What makes a better minibinder for a bacterial citrate/2-methylcitrate synthase

The target is a bacterial citrate/2-methylcitrate synthase, possibly a single domain of it.

Target sequence: MHPRVVLVLRRQLAEKSTFLEVAYLLVHGTLPTKAEYDAWVHEITYHTFVHENVRGFMQGFRYDAHPMGMLMASVGALSTFYPDARNIADAENRHMQIVRMIAKMPTLGAWAFRHAQGKPYIYPDNELSYTENFLSMLFKM

Starting binder sequence: SEELFERLEELLEKVDLNDPDDVLIAIRATFFFDALQEPNLPEDIREFHEDMLEGFLDMFDARNS

The predicted pose of the binder on its target:
């Protein structure tokens, strides 16, 4: 529902709707109920951590690698840890792959930034919200 | 910026919700746009978000033009 997504984005500017609400709308085509939203946030929060081998893969890039190239290559590397990712006909497996991609976006994005700066990567903290975690991993204040 | 927001709006109007690749580009672009709305971002972090957002907007345009 393209018009509903645009409406949610415009509310985000006026009322600060969360990114995770927009992500839910893009994935499911409808806005979540409160119960659906809470379950969605919970599920994403439990999938924030990135496998250590992906961290090692990212550290192999040159310091001047373009961050978007690093991010997209790392998404590909991440998929190698989920053998069921090939079974796209299974709705539960497809849902889990999307959840993993959304959940790990802040980590991969922040690590790409840290790599370009020549700085050590900062691990996610499961006690932080999605946005707090991203900011913490970017520059740990 | 207003220009990047207008490009994101156009992307969201065109996204095919039945195409997982379109949906993932839209999610990624929206993520970096949302991060730009944080107040008092350091300049290098703001530039990073703008570059990433523009990259995903360009990627969508290349797929759908």
């Amino acid at each position: 529902m393209h018009p509903r997504v645009v409406l949610v984005l415009r509310r985000q500017l006026a009322e600060k709707s969360t990114f995770l609400e927009v992500a839910y709308l893009l994935v499911h085509g409808t806005l979540p109920t409160k119960a659906e939203y809470d379950a969605w946030v919970h599920e994403i929060t439990y999938h924030t951590f990135v496998h250590e081998n992906v961290r090692g893969f990212m550290q192999g890039f040159r310091y001047d690698a373009h961050p978007m190239g690093m991010l997209m290559a790392s998404v590909g590397a991440l998929s190698t840890f989920y053998p069921d990712a090939r079974n796209i006909a299974d709705a539960e497996n497809r849902h889990m792959q999307i959840v993993r991609m959304i959940a790990k976006m802040p980590t991969l994005g922040a690590w790409a930034f840290r790599h370009a700066q020549g700085k050590p990567y900062i691990y996610p903290d499961n006690e932080l919200s999605y946005t707090e975690n991203f900011l913490s991993m970017l520059f740990k204040m | 910026s207003e220009e990047l927001f207008e490009r994101l709006e156009e992307l969201l109007e065109k996204v095919d919700l039945n195409d997982p690749d379109d949906v993932l580009i839209a999610i990624r672009a929206t993520f970096f746009f949302d991060a730009l709305q944080e107040p008092n971002l350091p300049e290098d972090i703001r530039e990073f978000h703008e570059d990433m957002l523009e990259g995903f907007l360009d990627m969508f345009d290349a797929r759908n033009s």

All structures and binding outcomes here are computed predictions of the interface, and none has been tested by experiment.

Ala35, in the binder's second helix, rests against the target's Phe134. What does Ala35Ser do to the starting design, our first parent?

Prediction: The ranking is essentially unchanged, and the parent stays. Serine still meets Phe134. It adds only a hydroxyl group to alanine, and the site appears to tolerate that small gain in size and polarity.

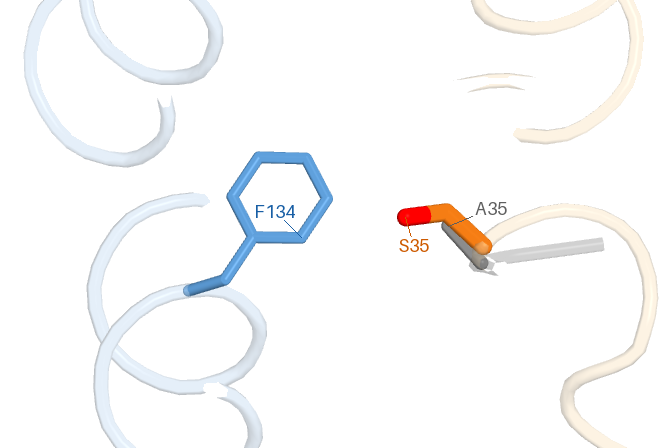
Ala35Ser beside target Phe134, with the old side chain in gray, the new one in orange and the target in blue. Here and below, any dashes link polar atoms that lie close in one sampled model; the discussion ignores those that don't recur across predictions.

In the binder's third helix, Phe56 lies across the target's Met68, Leu71 and Met72, while Met59 touches Met68. How does Phe56Leu + Met59Phe compare with the parent?

Prediction: The pair ranks lower and is dropped. Leu56 reaches only Met68, and Phe59 contacts Met72 instead of Met68. A broad ring at position 56 may cover this hydrophobic patch better than leucine can, though either edit could be responsible.

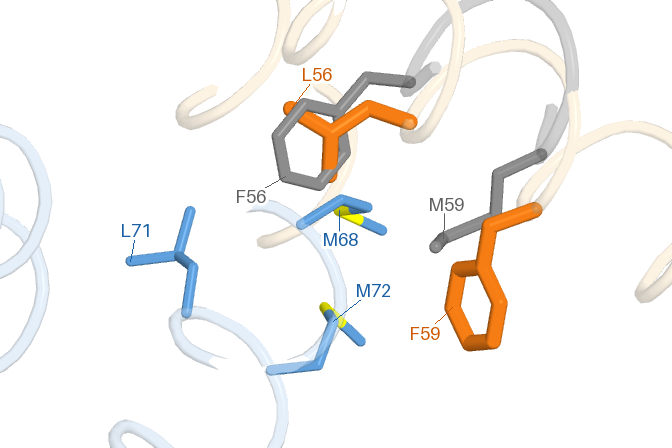
Phe56Leu + Met59Phe with target Met68, Leu71 and Met72.

What happens with Met59Val alone, which shortens the binder side chain that leans on the target's Met68?

Prediction: Little change in binding is expected, so the parent is kept. Valine only grazes Met68, which suggests that this contact contributes little. That points tentatively to position 56 in the previous step, although phenylalanine at 59 might carry its own cost.

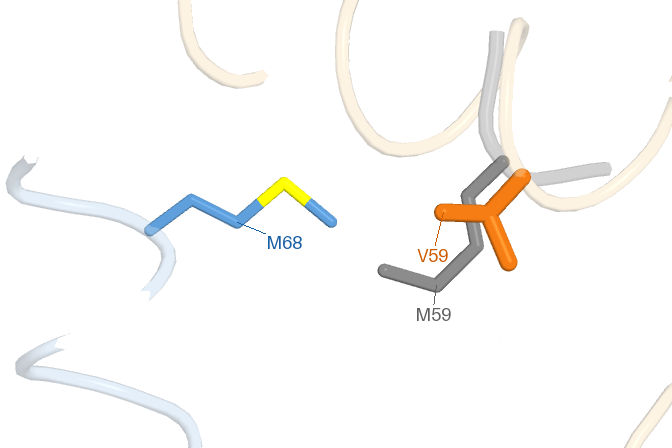
Met59Val next to target Met68.

Phe48, also in the binder's third helix, sits against the target's Pro67 and Phe113. How does Phe48Ile fare?

Prediction: This edit is expected to hurt, and it is set aside. Isoleucine touches the same target residues, so the contacts alone do not explain the result. A flat aromatic ring probably fits against proline and phenylalanine better than a smaller, branched side chain does.

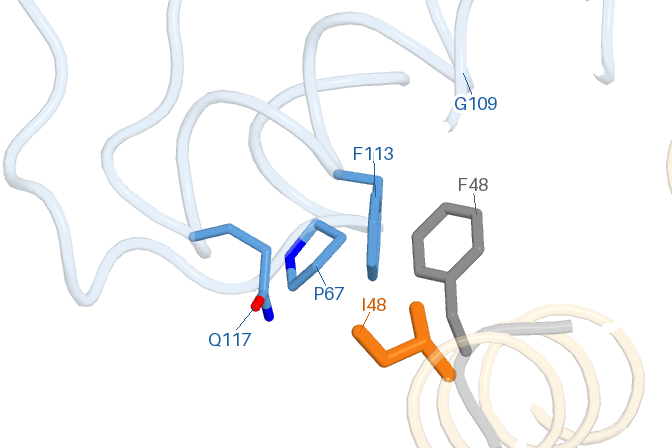
Phe48Ile among target Pro67, Gly109, Phe113 and Gln117.

Arg28, in the binder's second helix, lies along the target's Met72 and Met105. What follows from Arg28Phe + Phe48Val, which also replaces the ring beside target Pro67 and Phe113?

Prediction: The variant ranks far lower, and neither edit is kept. Phe28 holds Met105 but loses Met72, while Val48 leaves Pro67 and hardly reaches Phe113. Shrinking position 48 is a likely cause, given the isoleucine result, but losing arginine's long, flexible reach may add to it.

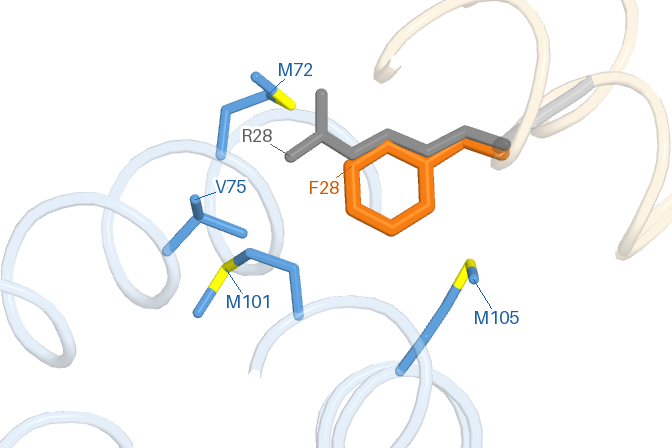
Arg28Phe with target Met72, Val75, Met101 and Met105.

The binder's Phe31, in the second helix, is surrounded by the target's Phe19, Met105, Pro106, Tyr130 and Phe134. A turn along, binder Ala35 also touches Phe134. What does Phe31His + Ala35Glu bring?

Prediction: The pair is predicted to diminish binding severely and is discarded. The variant cannot be placed reliably on the target, so its contacts are unknown. Putting a polar ring and a negative charge against hydrophobic surface is plausibly costly, because both give up favorable interactions with water. The effects of the two edits cannot be separated.

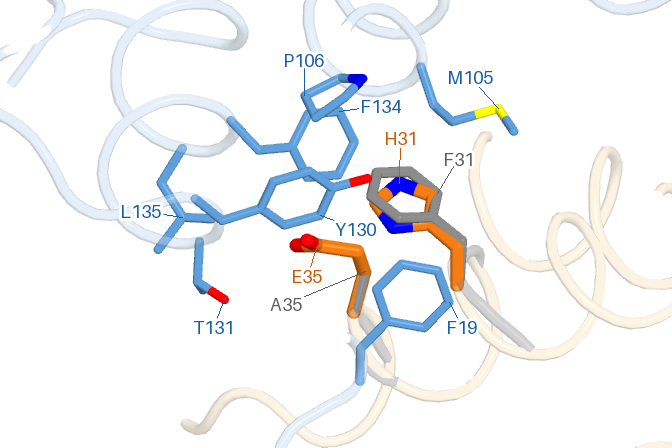
Phe31His + Ala35Glu, laid onto the parent's pose, with target Phe19, Met105, Pro106, Tyr130 and Phe134.

Gly55, in the binder's third helix, makes only glancing contact with the target's Met68. What is the effect of adding a large side chain with Gly55Tyr?

Prediction: It is expected to reduce affinity, and the glycine stays. Tyrosine does settle against Met68, but the binder's Met59 loses its contact with that residue. The ring may crowd an already occupied patch, so a new contact need not be a net gain.

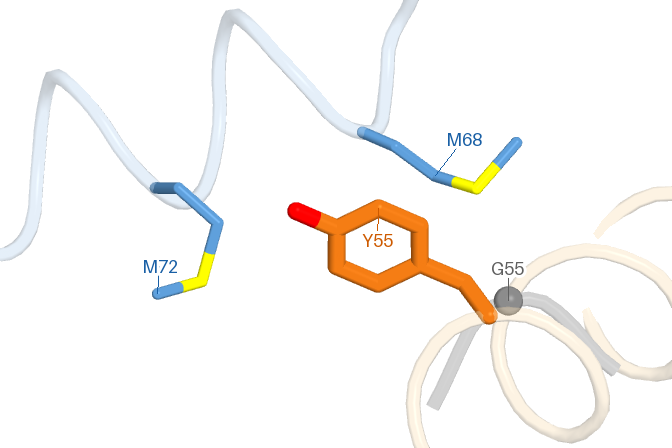
Gly55Tyr near target Met68 and Met72.

Asp34, in the binder's second helix, lies against the target's Phe19. How does the design respond to Asp34Met?

Prediction: The variant is predicted to bind more tightly and becomes the new parent. Methionine keeps Phe19 and extends to the target's Leu13 and Val22. The likely gain is twofold: a charge is removed from a hydrophobic surface, and a flexible nonpolar chain fills the space there.

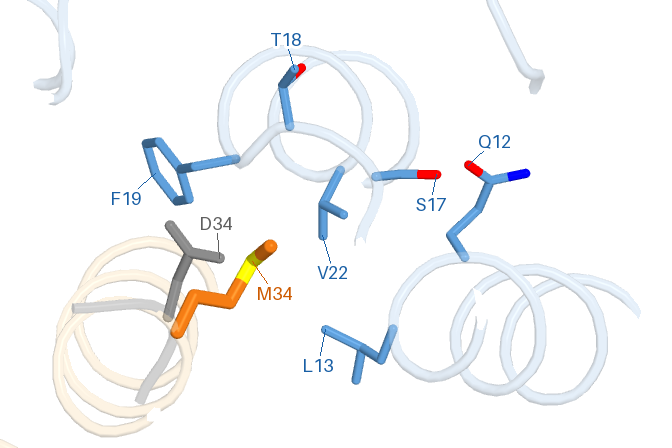
Asp34Met with target Leu13, Phe19 and Val22.

Earlier in the same binder helix, Leu24 touches the target's Met101. What does introducing a charge with Leu24Glu do?

Prediction: It ranks level with the parent and is not adopted. Glutamate still contacts Met101, perhaps through its nonpolar stem while the charged tip stays in water. A charge seems easier to accommodate here than at position 34.

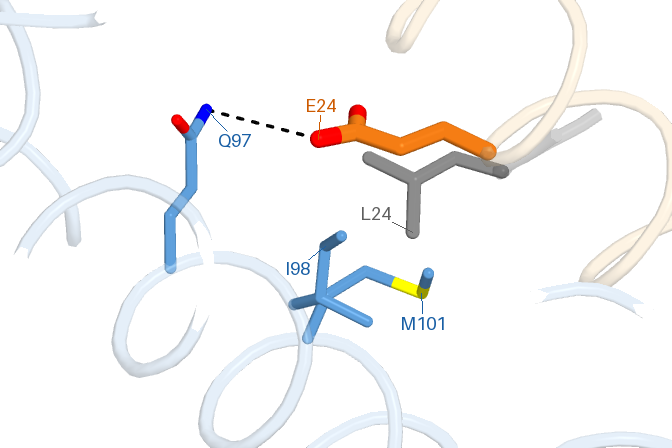
Leu24Glu with target Gln97, Ile98 and Met101.

Phe5, in the binder's first helix, leans on the target's Leu13. How does the larger ring of Phe5Trp compare?

Prediction: The edit is expected neither to help nor to hurt, leaving the parent in place. Tryptophan touches Leu13 and finds no further partner, so its extra surface apparently goes unused.

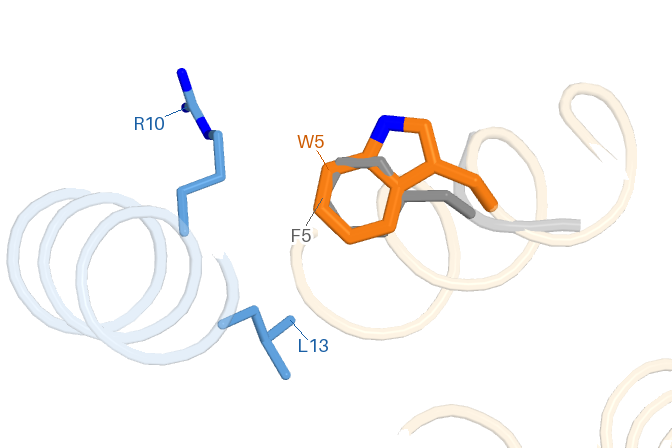
Phe5Trp beside target Arg10 and Leu13.

Binder Phe31 occupies the pocket formed by the target's Phe19, Met105, Pro106, Tyr130 and Phe134. In the third helix, binder Met52 meets the target's Pro67, Met68 and Leu71. Where does Phe31Met + Met52Ile rank?

Prediction: It ranks far lower, and both edits are dropped. Each new side chain keeps the partners of the old one, so those contacts do not account for the fall. Methionine may fill an aromatic pocket less snugly than a ring, or branched isoleucine may fit poorly where methionine could bend.

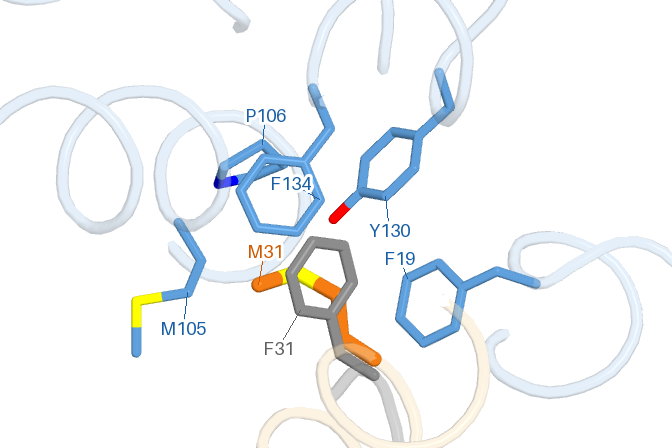
Phe31Met among target Phe19, Met105, Pro106, Tyr130 and Phe134.

Leu17, in the loop after the binder's first helix, touches the target's Met1. Binder Ile27, in the second helix, contacts the target's Phe19, Leu26 and Ile102. What comes of Leu17Thr + Ile27Val?

Prediction: Predicted binding holds about steady, and the parent is retained. Thr17 has no lasting contact with the target, while Val27 keeps isoleucine's partners. The loop's contact with Met1 looks dispensable, and a slightly smaller hydrophobic residue seems sufficient at 27.

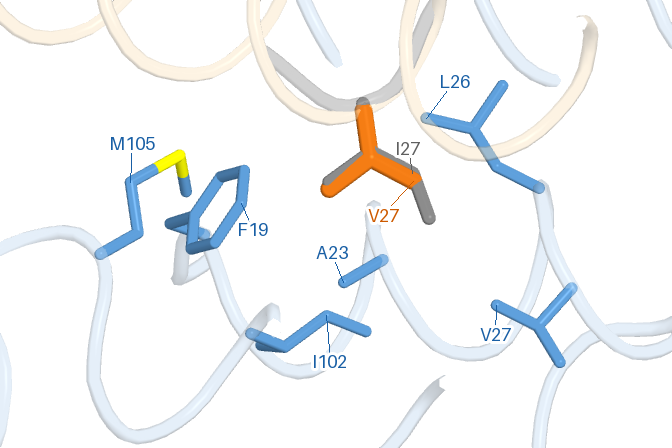
Ile27Val with target Phe19, Leu26 and Ile102.

The parent's Met34 spans the target's Leu13, Phe19 and Val22. What happens with Met34Trp?

Prediction: Tryptophan is predicted to bind more weakly, so methionine stays. The ring keeps Phe19, touches target Thr18 and forms a hydrogen bond to the backbone of target Ser17, but it gives up Leu13 and Val22. It is probably too bulky and rigid to follow methionine into that spot, and the hydrogen bond does not appear to compensate.

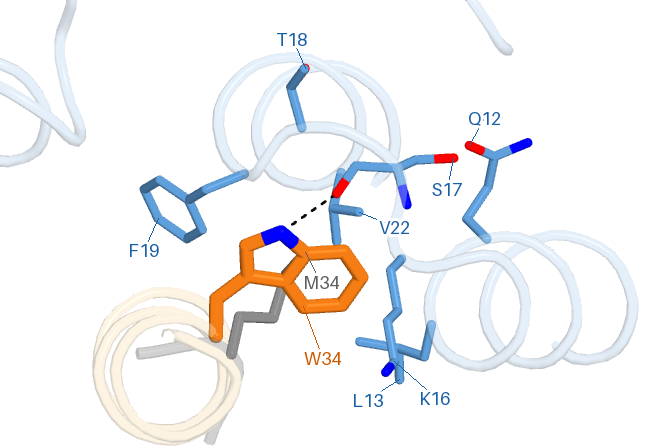
Met34Trp with target Leu13, Ser17, Thr18, Phe19 and Val22.

In the current parent, binder Phe48 contacts the target's Gly109 and Leu138 as well as Pro67 and Phe113. How does Phe48Leu perform?

Prediction: A large loss of affinity is expected, and the edit is rejected. Leucine retains Pro67 and Phe113 but loses Gly109 and Leu138. Together with the isoleucine result, this suggests that the site needs the size and shape of the ring as well as its hydrophobicity.

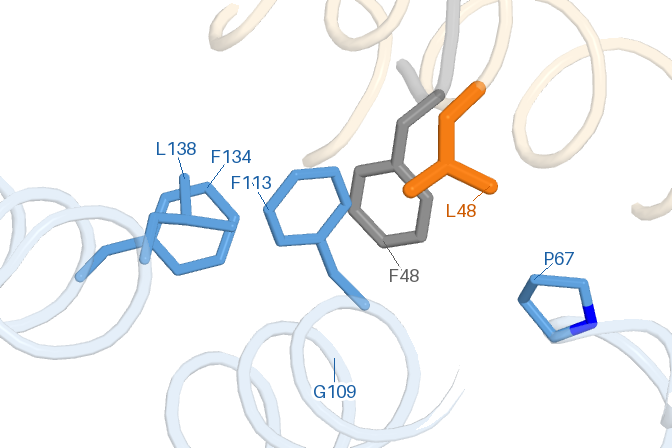
Phe48Leu among target Pro67, Gly109, Phe113, Phe134 and Leu138.

What about Phe31Ile on its own, in the pocket lined by the target's Phe19, Met105, Pro106, Tyr130 and Phe134?

Prediction: This edit is predicted to diminish binding sharply, and the parent stands. Isoleucine keeps Phe19, Met105 and Phe134 but no longer reaches Pro106 or Tyr130. Position 31 is now shown to be sensitive by itself, and a need for a nonpolar aromatic ring would also fit the paired histidine and methionine results.

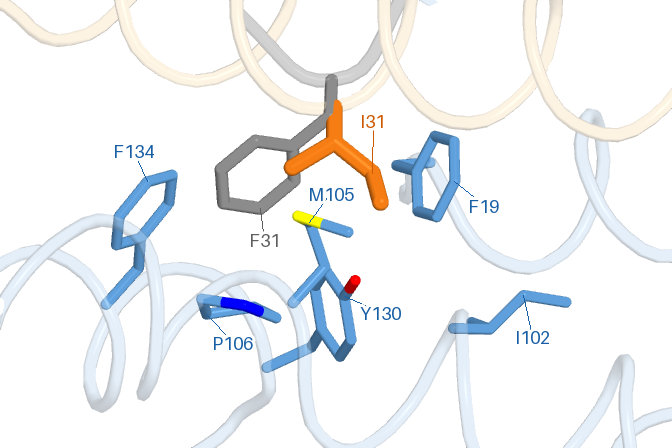
Phe31Ile with target Phe19, Met105, Pro106, Tyr130 and Phe134.

Val15, in the binder's first loop, touches the target's Met1 and shares a backbone hydrogen bond with it. Binder His49, in the third helix, lies against the target's Phe134. What does Val15Leu + His49Leu do?

Prediction: The pair is predicted to boost binding, and both edits join Met34 in the new parent. Leu15 now makes a backbone hydrogen bond to the target's His2, and Leu49 keeps the contact with Phe134. Elsewhere, binder Phe32, Glu38 and Pro42 pick up target Leu71, Thr131 and Phe139, respectively. Leucine may suit Phe134 better than polar histidine does, but the shifted loop could also contribute, and neither edit is tested alone.

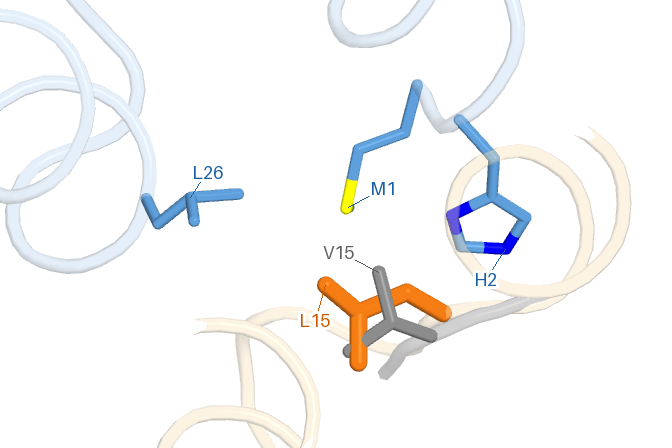
Val15Leu near target Met1, His2 and Leu26.

Binder Leu15 has that hydrogen bond to the target's His2, and binder Leu24 now touches the target's Ile98 and Met101. How does Leu15Tyr + Leu24Pro compare?

Prediction: The ranking stays about the same, so the parent carries on. Tyr15 keeps the hydrogen bond, lies against target His2 and Leu26, and adds a hydrogen bond to the Leu26 backbone. Pro24 only brushes its former partners. A gain and a loss may cancel, or both positions may simply be permissive, as glutamate suggested for 24.

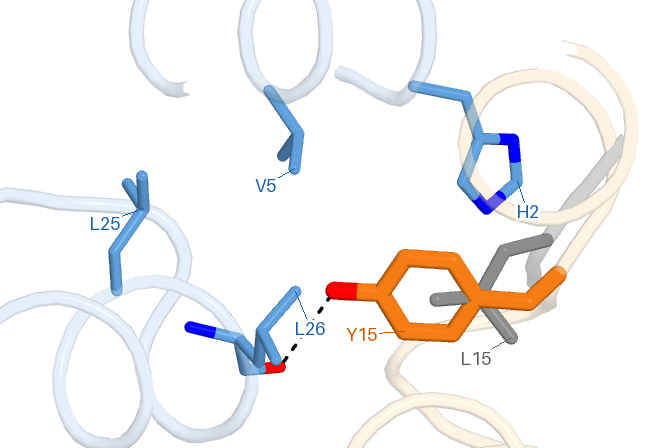
Leu15Tyr with target His2, Val5, Leu25 and Leu26.

Leu8, in the binder's first helix, has no persistent target contact in this parent, while binder Phe48 meets the target's Pro67, Phe113 and Leu138. What results from Leu8Val + Phe48Ile?

Prediction: The variant is predicted to bind much more weakly and is not kept. Val8 likewise has no steady partner, and Ile48 holds only Phe113. Losing the ring is the likelier cause, since Phe48Ile ranks lower on its own in an earlier step, though Val8 could also disturb the binder's fold.

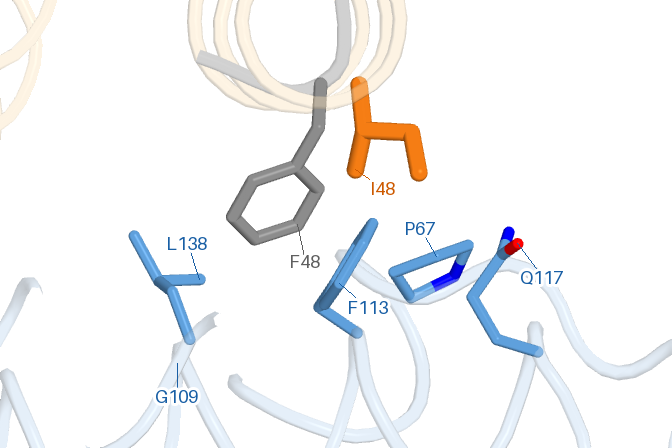
Phe48Ile with target Pro67, Gly109, Phe113, Gln117 and Leu138.

The best design overall carries Val15Leu + Asp34Met + His49Leu. It ranks far higher than the starting design, and its interface is predicted with confidence.

Final binder sequence: SEELFERLEELLEKLDLNDPDDVLIAIRATFFFMALQEPNLPEDIREFLEDMLEGFLDMFDARNS

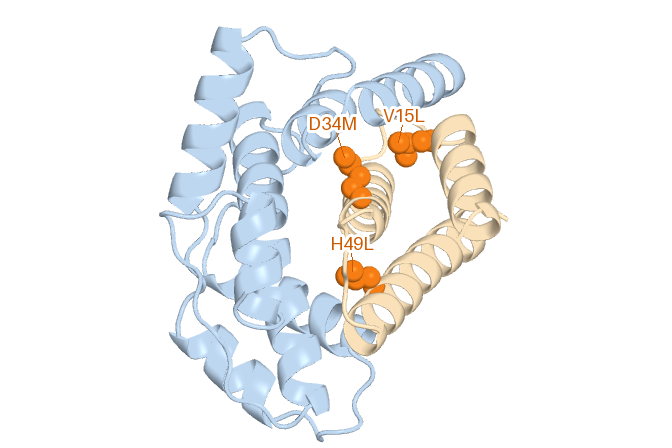
The final complex, with the target in pale blue, the binder in pale orange and the side chains that differ from the start as orange spheres.

For this target, the predictions favor a largely hydrophobic face on the binder's second and third helices, anchored by phenylalanines at 31 and 48. Phe31 fills the pocket of target Phe19, Met105, Pro106, Tyr130 and Phe134, and Phe48 sits against target Pro67, Phe113 and Leu138. Every variant that replaces either ring ranks lower. At binder position 34, flexible, nonpolar methionine is preferred over aspartate or tryptophan for reaching target Leu13, Phe19 and Val22.

On the weaker evidence of paired edits, the predictions favor binder leucines at 15 and 49, and keeping binder Arg28, Met52 and Phe56 against the target's methionine-rich surface. Binder positions 5, 17, 24 and 59 tolerate the changes tried, apart from an unresolved phenylalanine at 59, while 27 accepts valine and 35 accepts serine. The things to avoid are smaller aliphatic replacements for the anchor rings, bulky rings at 34 or 55, and, probably, charges pressed against the target's Phe19 or Phe134.